Minibinder edits against a Rhizoctonia solani ricin B lectin domain protein

The binder covers a patch of strands and loops on the ricin B lectin domain-containing protein of Rhizoctonia solani, along with a leucine-rich helical stretch near its N terminus. The strands offer mostly small or aliphatic side chains, while the loops add asparagines and charged groups. All structures and effects on binding described here come from computation, and none has been measured in the lab.

Target sequence: MAPPPAVFSLHSSTLLLTMSIGLKAGHYRIRNVATNSALDLWGGATEAGTQVQGFGSHDGDNQKWRLQWVGTGNRATLSNVMGGTYIGVSGNIQNCAKVVGSTTAVHFLLVAAGNKSWALLVADRPEYVLDLHGSCSKDETPVIFYKNNATNNQKWYFERA

Starting binder, 87 residues: VLEEKKKKAIKKLFKMLEKFEKRFEYYEENKDSEDAEEMLDKLIEFLHFILVKYYNWAFEYGFTPEEKEKLEEILAEKNEKLEEASQ

Predicted complex (target, then binder):
């Protein structure tokens, strides 16, 4: 049984709206729709603040992420398979906030975005999403939070790993 | 000025949700066509676009809790239709 990725209505403070079709807890390679770059934790390092980045796909565990459903709603966390730290944020959620490995997880709403892709909305601030900076395909391109524009660099493929 | 922009944004959201419903009905009537999978994918993309506009405008123009409740109930309903259709 897969957890429903859809969220509750935002009318209640305990309910959040998401759209997710069939995305189950498990391990994934996550690739950017615009560049096909993999979501990558620099060196698989466990130090809080380690850069989360776009990187050419490979089989390393630092490009594998464990999706877990948390709480009473359809909120998700992503932790790196290599060292277990989560996708988090350096500082406050705002445009160009750096996405980093952290012991404190950002909670995401996973929203189907067409073409079998997903947007990862910050659950407490759903106008912000996971974004590959500048849609740049170069290795070590930063991943940031940014205002949702429904652009391809803000959409991600989840491939079972 | 801000209140007028909010009213226009909410009106646009309702029009887009109505358009979504018309397109979803067409998809249901044509489920057996060879294009059905593509139609469904475009509906998913469209609802995502509406959701993006909703969150951005709700933040920018300060939608009231009542305005949010109404729109989110409709968005959740449309999302449920897509989930059911995708099984």
């Amino acid at each position: 049984m897969a957890p429903p990725p859809a969220v509750f209505s935002l009318h209640s403070s305990t309910l959040l709206l998401t759209m997710s079709i069939g995305l189950k807890a498990g391990h994934y390679r996550i690739r950017n729709v615009a560049t096909n770059s993999a979501l990558d934790l620099w060196g698989g390092a466990t130090e809080a603040g380690t850069q989360v980045q776009g990187f050419g796909s490979h089989d390393g565990d630092n490009q594998k992420w464990r999706l877990q459903w948390v709480g009473t709603g359809n909120r998700a966390t992503l932790s790196n398979v290599m060292g277990g730290t989560y996708i988090g944020v350096s500082g406050n959620i705002q445009n160009c906030a750096k996405v980093v490995g952290s012991t404190t997880a950002v909670h995401f709403l996973l929203v189907a975005a067409g073409n079998k892709s997903w947007a990862l909305l910050v659950a407490d601030r759903p106008e912000y999403v996971l974004d590959l900076h500048g849609s740049c395909s170069k290795d070590e391109t930063p991943v940031i939070f940014y205002k949702n524009n429904a652009t391809n660099n803000q959409k991600w493929y989840f491939e079972r790993a | 000025v801000l209140e007028e922009k909010k009213k226009k944004a909410i009106k646009k959201l309702f029009k887009m949700l109505e358009k979504f419903e018309k397109r979803f009905e067409y998809y249901e009537e044509n489920k057996d066509s060879e294009d059905a999978e593509e139609m469904l994918d475009k509906l998913i993309e469209f609802l995502h676009f509406i959701l993006v506009k909703y969150y951005n405008w709700a933040f920018e123009y300060g939608f009231t809790p009542e305005e949010k409740e109404k729109l989110e109930e409709i968005l959740a309903e449309k999302n449920e239709k897509l989930e059911e259709a995708s099984q």

The binder's second helix makes most of the starting contacts, from D41 to F59, and its third helix reaches target M19 and I21. Each design is built on the template, meaning the best design so far, and is compared with it. Edits always refer to binder residues.

The first design combines E45V and L51K and scores far below the template. It cannot be placed reliably on the target. In the template, E45 forms a salt bridge with target K155, and L51 rests against target L17 and V111. Removing the charge pair and putting a lysine beside hydrophobic residues are both plausible causes.

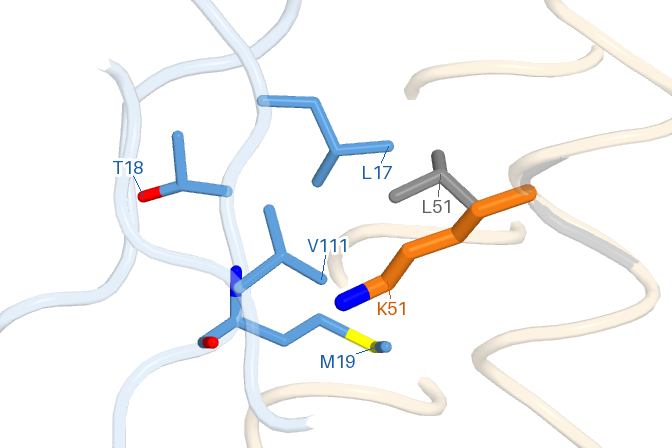
L51K laid onto the template's pose near target L17, M19 and V111, with the old side chain gray, the new one orange and target residues blue. Only one of the repeated predictions is pictured each time, with dashes for its possible hydrogen bonds; only those that persist from model to model count as bonds in the text.

E37Q with V52Q is predicted to diminish binding sharply. Both lie in the second helix, where E37 has no lasting target contact and V52 lies against target N148. No dependable binding arrangement emerges. Swapping a compact hydrophobic residue for a longer polar one at 52 is the likelier cause, though it is not isolated.

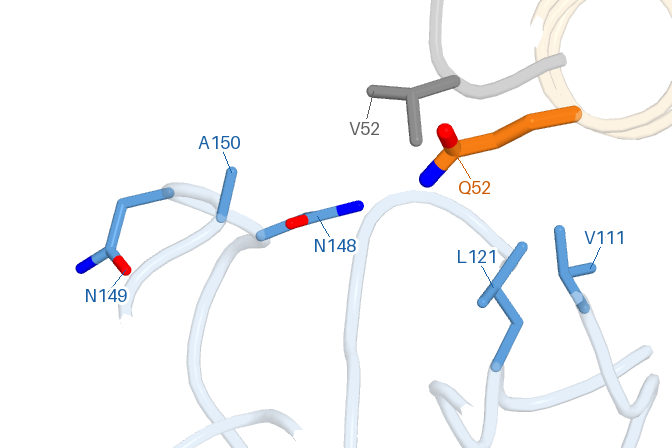
V52Q beside target V111, L121, N148 and A150.

With Y54Q and L82M, predicted affinity decreases. Neither position 54 in the second helix nor 82 in the third holds a consistent target contact before or after, so the contacts do not explain the drop.

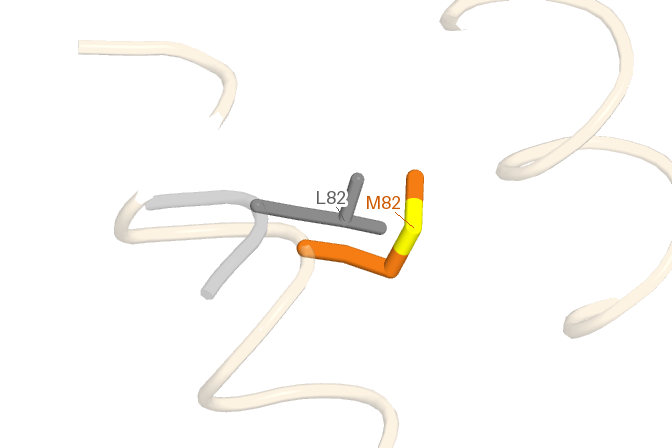
L82M, with no target residue near enough to draw.

H48L with E73S is expected to hurt a great deal. H48, in the second helix, touches target A113, while E73, in the third, has no regular partner. The edited binder's placement is uncertain. Leucine has neither a flat ring nor a polar group, and the site around position 48 may favor those features.

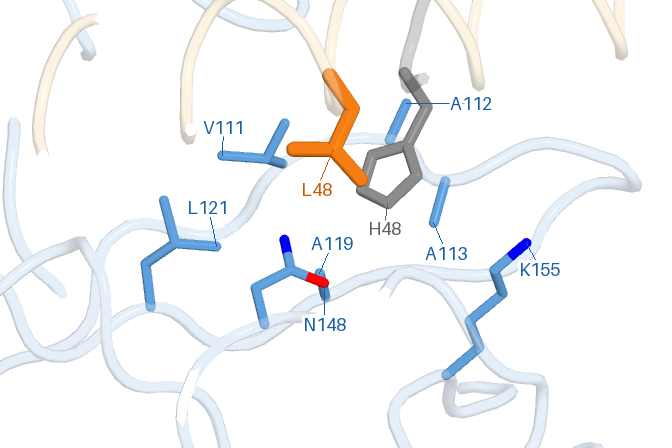
H48L among target V111, A113, A119, N148 and K155.

The design carrying V52I and E72Y scores below the template. I52 keeps target N148 and adds A150, and Y72 gives a previously unengaged third-helix position packing and backbone hydrogen bonds with target L15 and L16. However, the salt bridge from binder E45 to target K155 disappears, which may outweigh those gains.

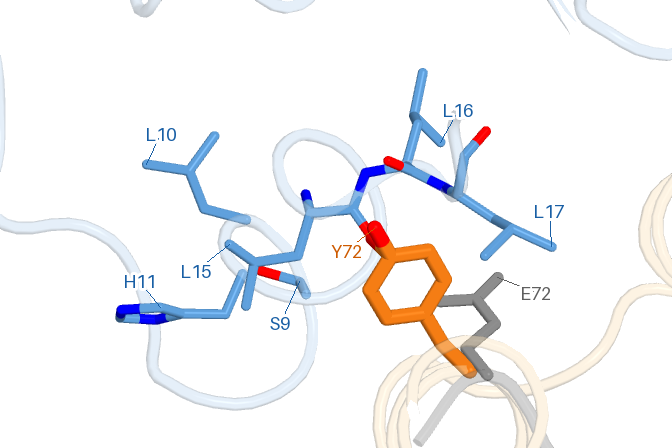
E72Y near target L10, L15, L16 and L17.

E72Q and L75Y leave predicted affinity about the same, and the template stays. Neither third-helix position engages the target steadily beforehand. Afterward Q72 still does not, and Y75 only grazes target V111, consistent with the lack of effect.

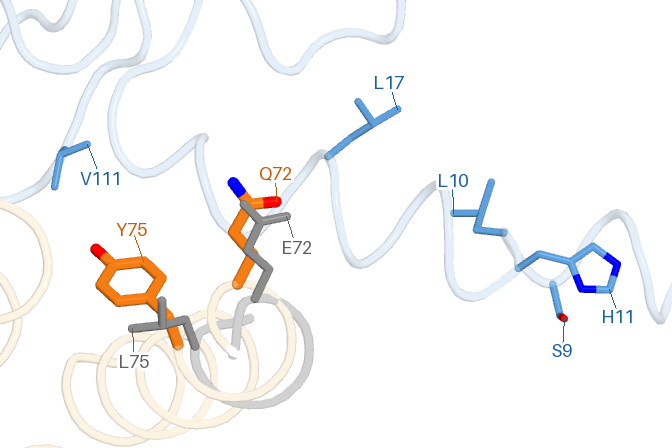
E72Q and L75Y near target L10, H11, L17 and V111.

Together, D41E and F59Y are expected to hurt. Like D41, E41 hydrogen bonds to the backbone of target N115, but it trades contact with target G114 for a salt bridge to target K116. Y59 meets target E127 just as F59 does. The shorter aspartate may fit this loop better, although the added hydroxyl at 59 could also contribute.

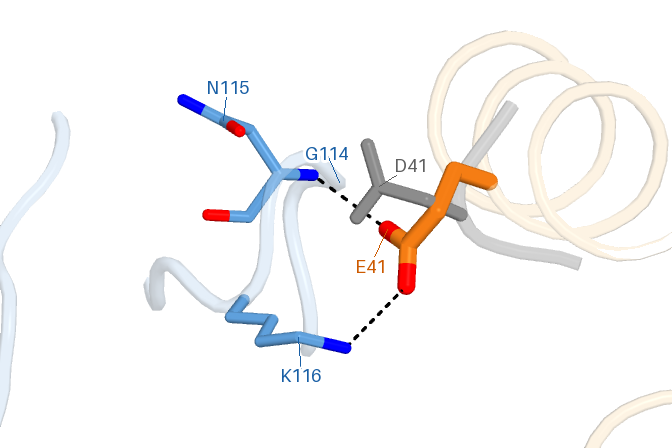
D41E beside target G114, N115 and K116.

Predicted affinity decreases steeply with Y55T and L82F. Y55, in the second helix, lies across target L121 and P126, whereas T55 contacts target E127 instead. Position 82 has no stable partner either way. Threonine is probably too small to cover the hydrophobic surface under the ring.

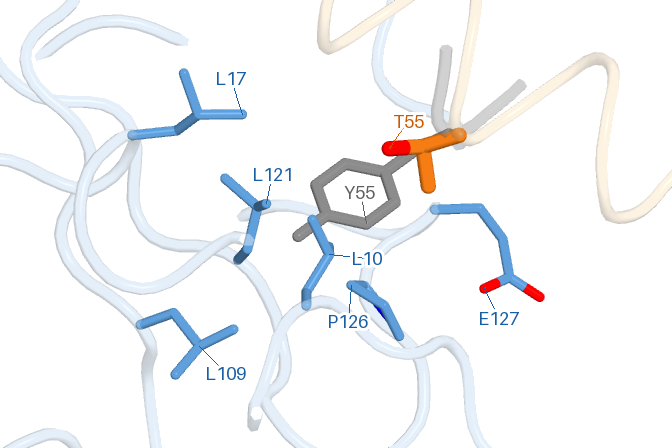
Y55T near target L109, L121, P126 and E127.

D41E paired with E45K scores far below the template. The design has no trustworthy pose in which to trace D41's former links to target G114 and N115. Lysine at 45 would face target K155, likely turning attraction into repulsion. The earlier design with D41E loses less, which also casts suspicion on the charge reversal.

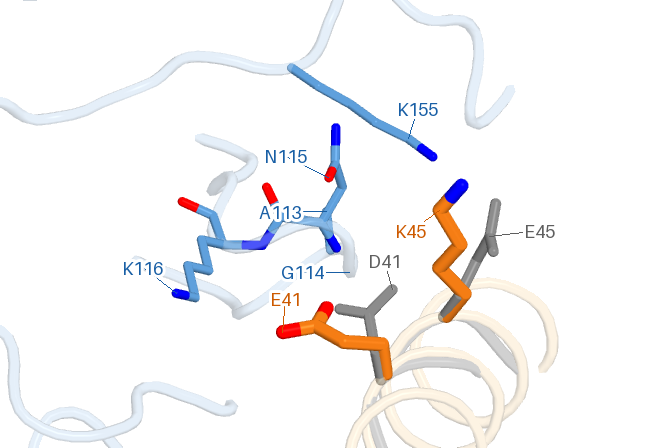
E45K and D41E laid onto the template's pose near target G114, N115, K116 and K155.

D41N with L51F is predicted to diminish binding greatly. How this design would sit on the target is unresolved. Asparagine removes the charge beside target G114 and N115, and phenylalanine may be too bulky for leucine's place against target L17 and V111. Either edit could be responsible.

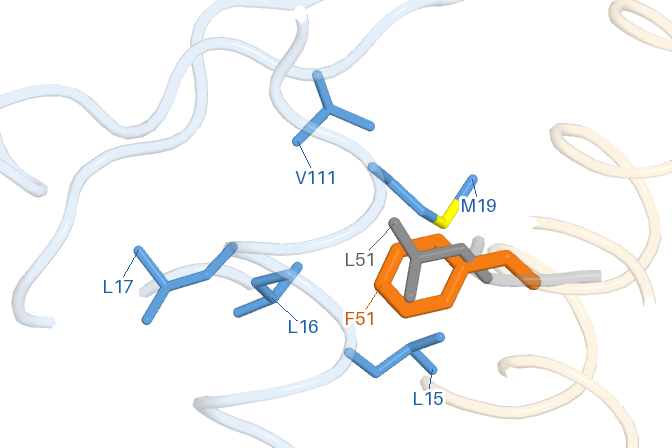
L51F near target L15, L17, M19 and V111.

The design with L47W and F59G scores about level with the template and is not kept. Second-helix position 47 stays unengaged, and G59 gives up the contact with target E127. The binder shifts, so that H48 gains target A150 while L51 loses target V111. The ring at 59 seems dispensable here, unless the other changes offset its loss.

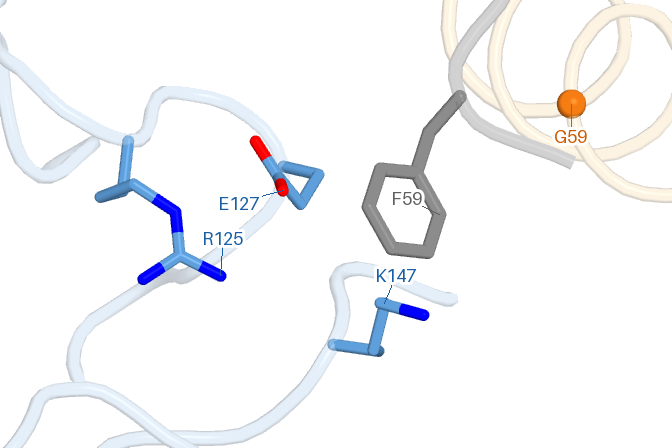
F59G near target R125, E127 and K147.

E73Q and L75R are expected to hurt. The binder moves on the target, but neither position makes a persistent contact in either design, so the cause is unclear.

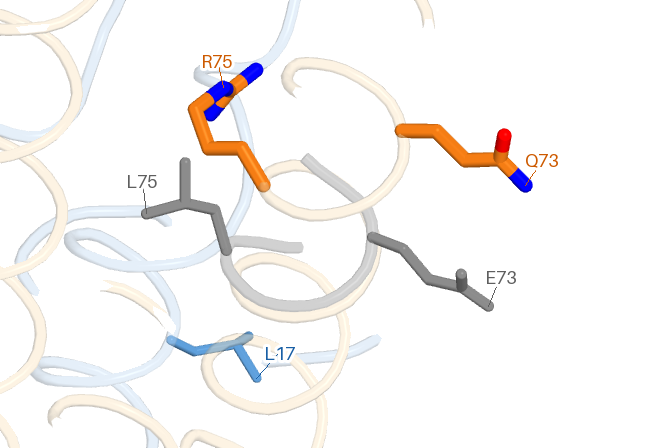
L75R and E73Q, drawn with target L17.

When Y55T is combined with F59Y, predicted affinity decreases sharply. The template's rings cover target L121, P126 and E127, and the edited binder finds no reliable placement. Both designs with T55 fall a long way despite different companion edits, which suggests that the large side chain at 55 matters.

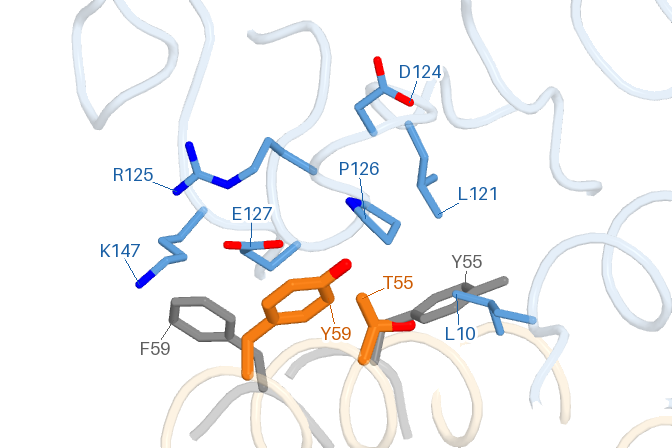
Y55T and F59Y near target L121, P126, E127 and K147.

E69Y with E83Y, both in the third helix, scores far below the template. The bound arrangement becomes uncertain. In the template E69 has no regular partner and E83 only brushes target S20 and I21, so lost contacts hardly account for a fall this large.

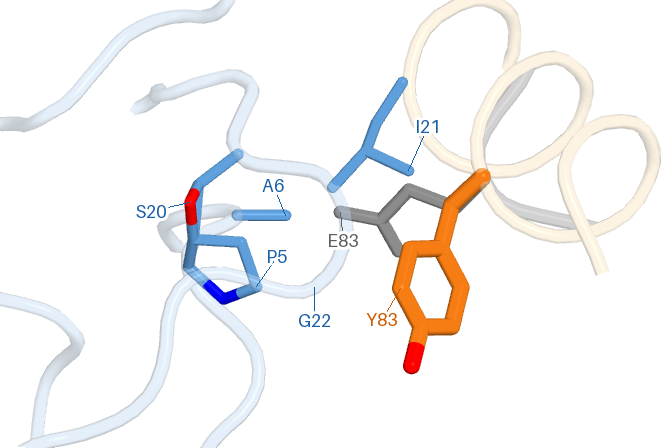
E83Y laid onto the template's pose near target P5, A6, S20 and I21.

I44M and Y55D are predicted to diminish binding severely. The prediction does not settle on a credible complex. In the template, I44 fits against target A112 and G114, and Y55 covers target L121 and P126. Aspartate would put a short, charged group by that hydrophobic patch and near target E127, a probable mismatch, though methionine at 44 may share the blame.

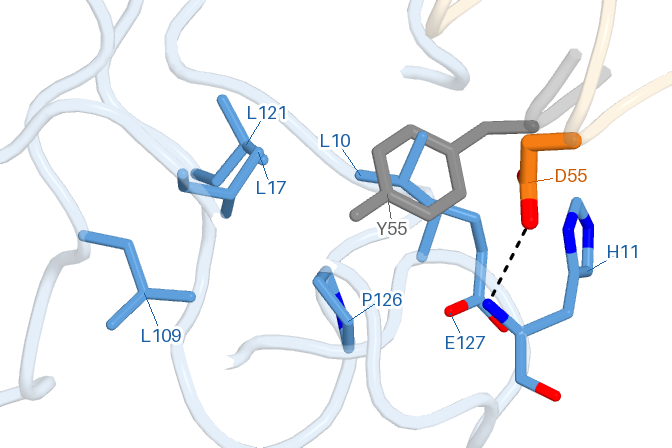
Y55D near target L109, L121, P126 and E127.

H48Y with S86L is predicted to boost binding greatly, and this design becomes the template. Where H48 touches only target A113, Y48 nestles among target V111, A113, A119, A150 and K155 and hydrogen bonds to target N148. In the third helix, L86 loses serine's contact with target I21, while N79 gains target L17. The contacts point to tyrosine filling a shallow hydrophobic site with a polar edge, but neither edit is tested alone.

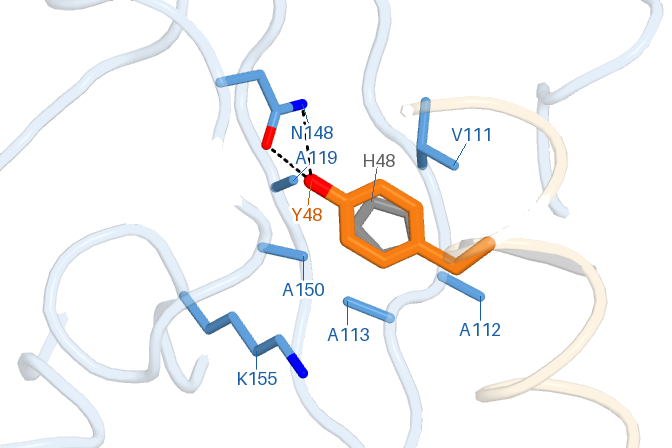
H48Y among target V111, A113, A119, N148, A150 and K155.

On the new template, L75Y and E83I are expected to help, and both are kept. L75 only skims target L17, whereas Y75 leans on target L10. E83's faint contacts with target M19, S20 and I21 give way to I83 sitting against target L16 and L17. The binder shifts: E72 reaches target L10, N79 touches and hydrogen bonds to target S13, and both L51 and N79 let go of target L17. The new side chains plausibly suit this leucine-rich stretch. L75Y makes little difference in its earlier pairing, so any benefit from it may depend on I83 or on the changed template.

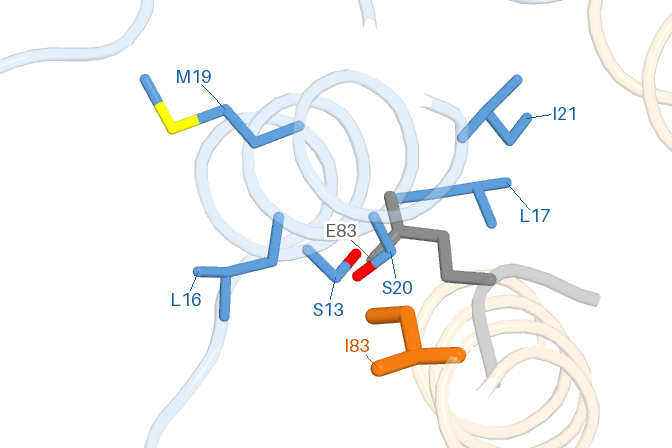
E83I near target S13, L16, L17, S20 and I21.

This last design is the best overall. It carries H48Y, L75Y, E83I and S86L, scores far above the start, and has a confidently predicted interface.

Final binder: VLEEKKKKAIKKLFKMLEKFEKRFEYYEENKDSEDAEEMLDKLIEFLYFILVKYYNWAFEYGFTPEEKEKLEEIYAEKNEKLIEALQ

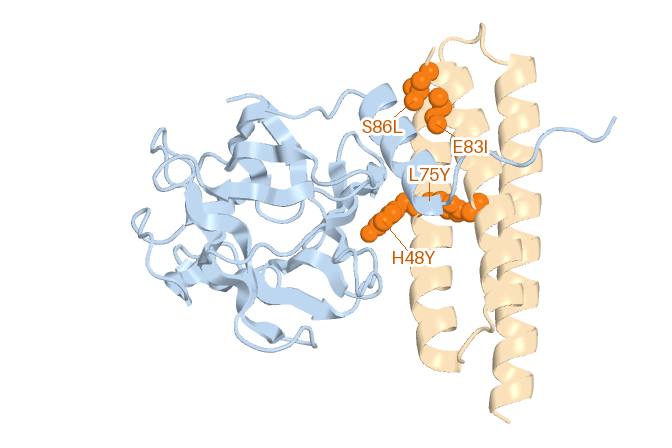
The final complex, with the target pale blue, the binder pale orange and side chains that differ from the start as orange spheres.

The predictions favor a second helix that lays aromatic and aliphatic side chains over the target's strands and nearby loops. They favor tyrosine at 48, among the target's alanines and V111 and within hydrogen-bonding reach of target N148, and tyrosine at 55, over target L121 and P126. Binder I44, L51 and V52 supply the aliphatic packing around them. Polar contacts border this core: binder D41 and N56 hydrogen bond to the backbones of target N115 and N148, respectively, and an acid at 45 pairs with target K155. Binder F59 appears less important.

On the third helix, the predictions favor a largely hydrophobic face toward the target's N-terminal stretch. Y75 meets target L10, L82 and I83 meet target L17, and L86 reaches target I21 in the final pose, while N79 hydrogen bonds to target S13 and T14.

Because the edits come in pairs, the cautions are inferences. The predictions disfavor designs that remove or reverse the charge at 45, shrink 55, or put leucine at 48, lysine or phenylalanine at 51, glutamine at 52 or tyrosine at 83. A new salt bridge or hydrogen bond does not guarantee a predicted gain, especially when an existing contact is lost along the way.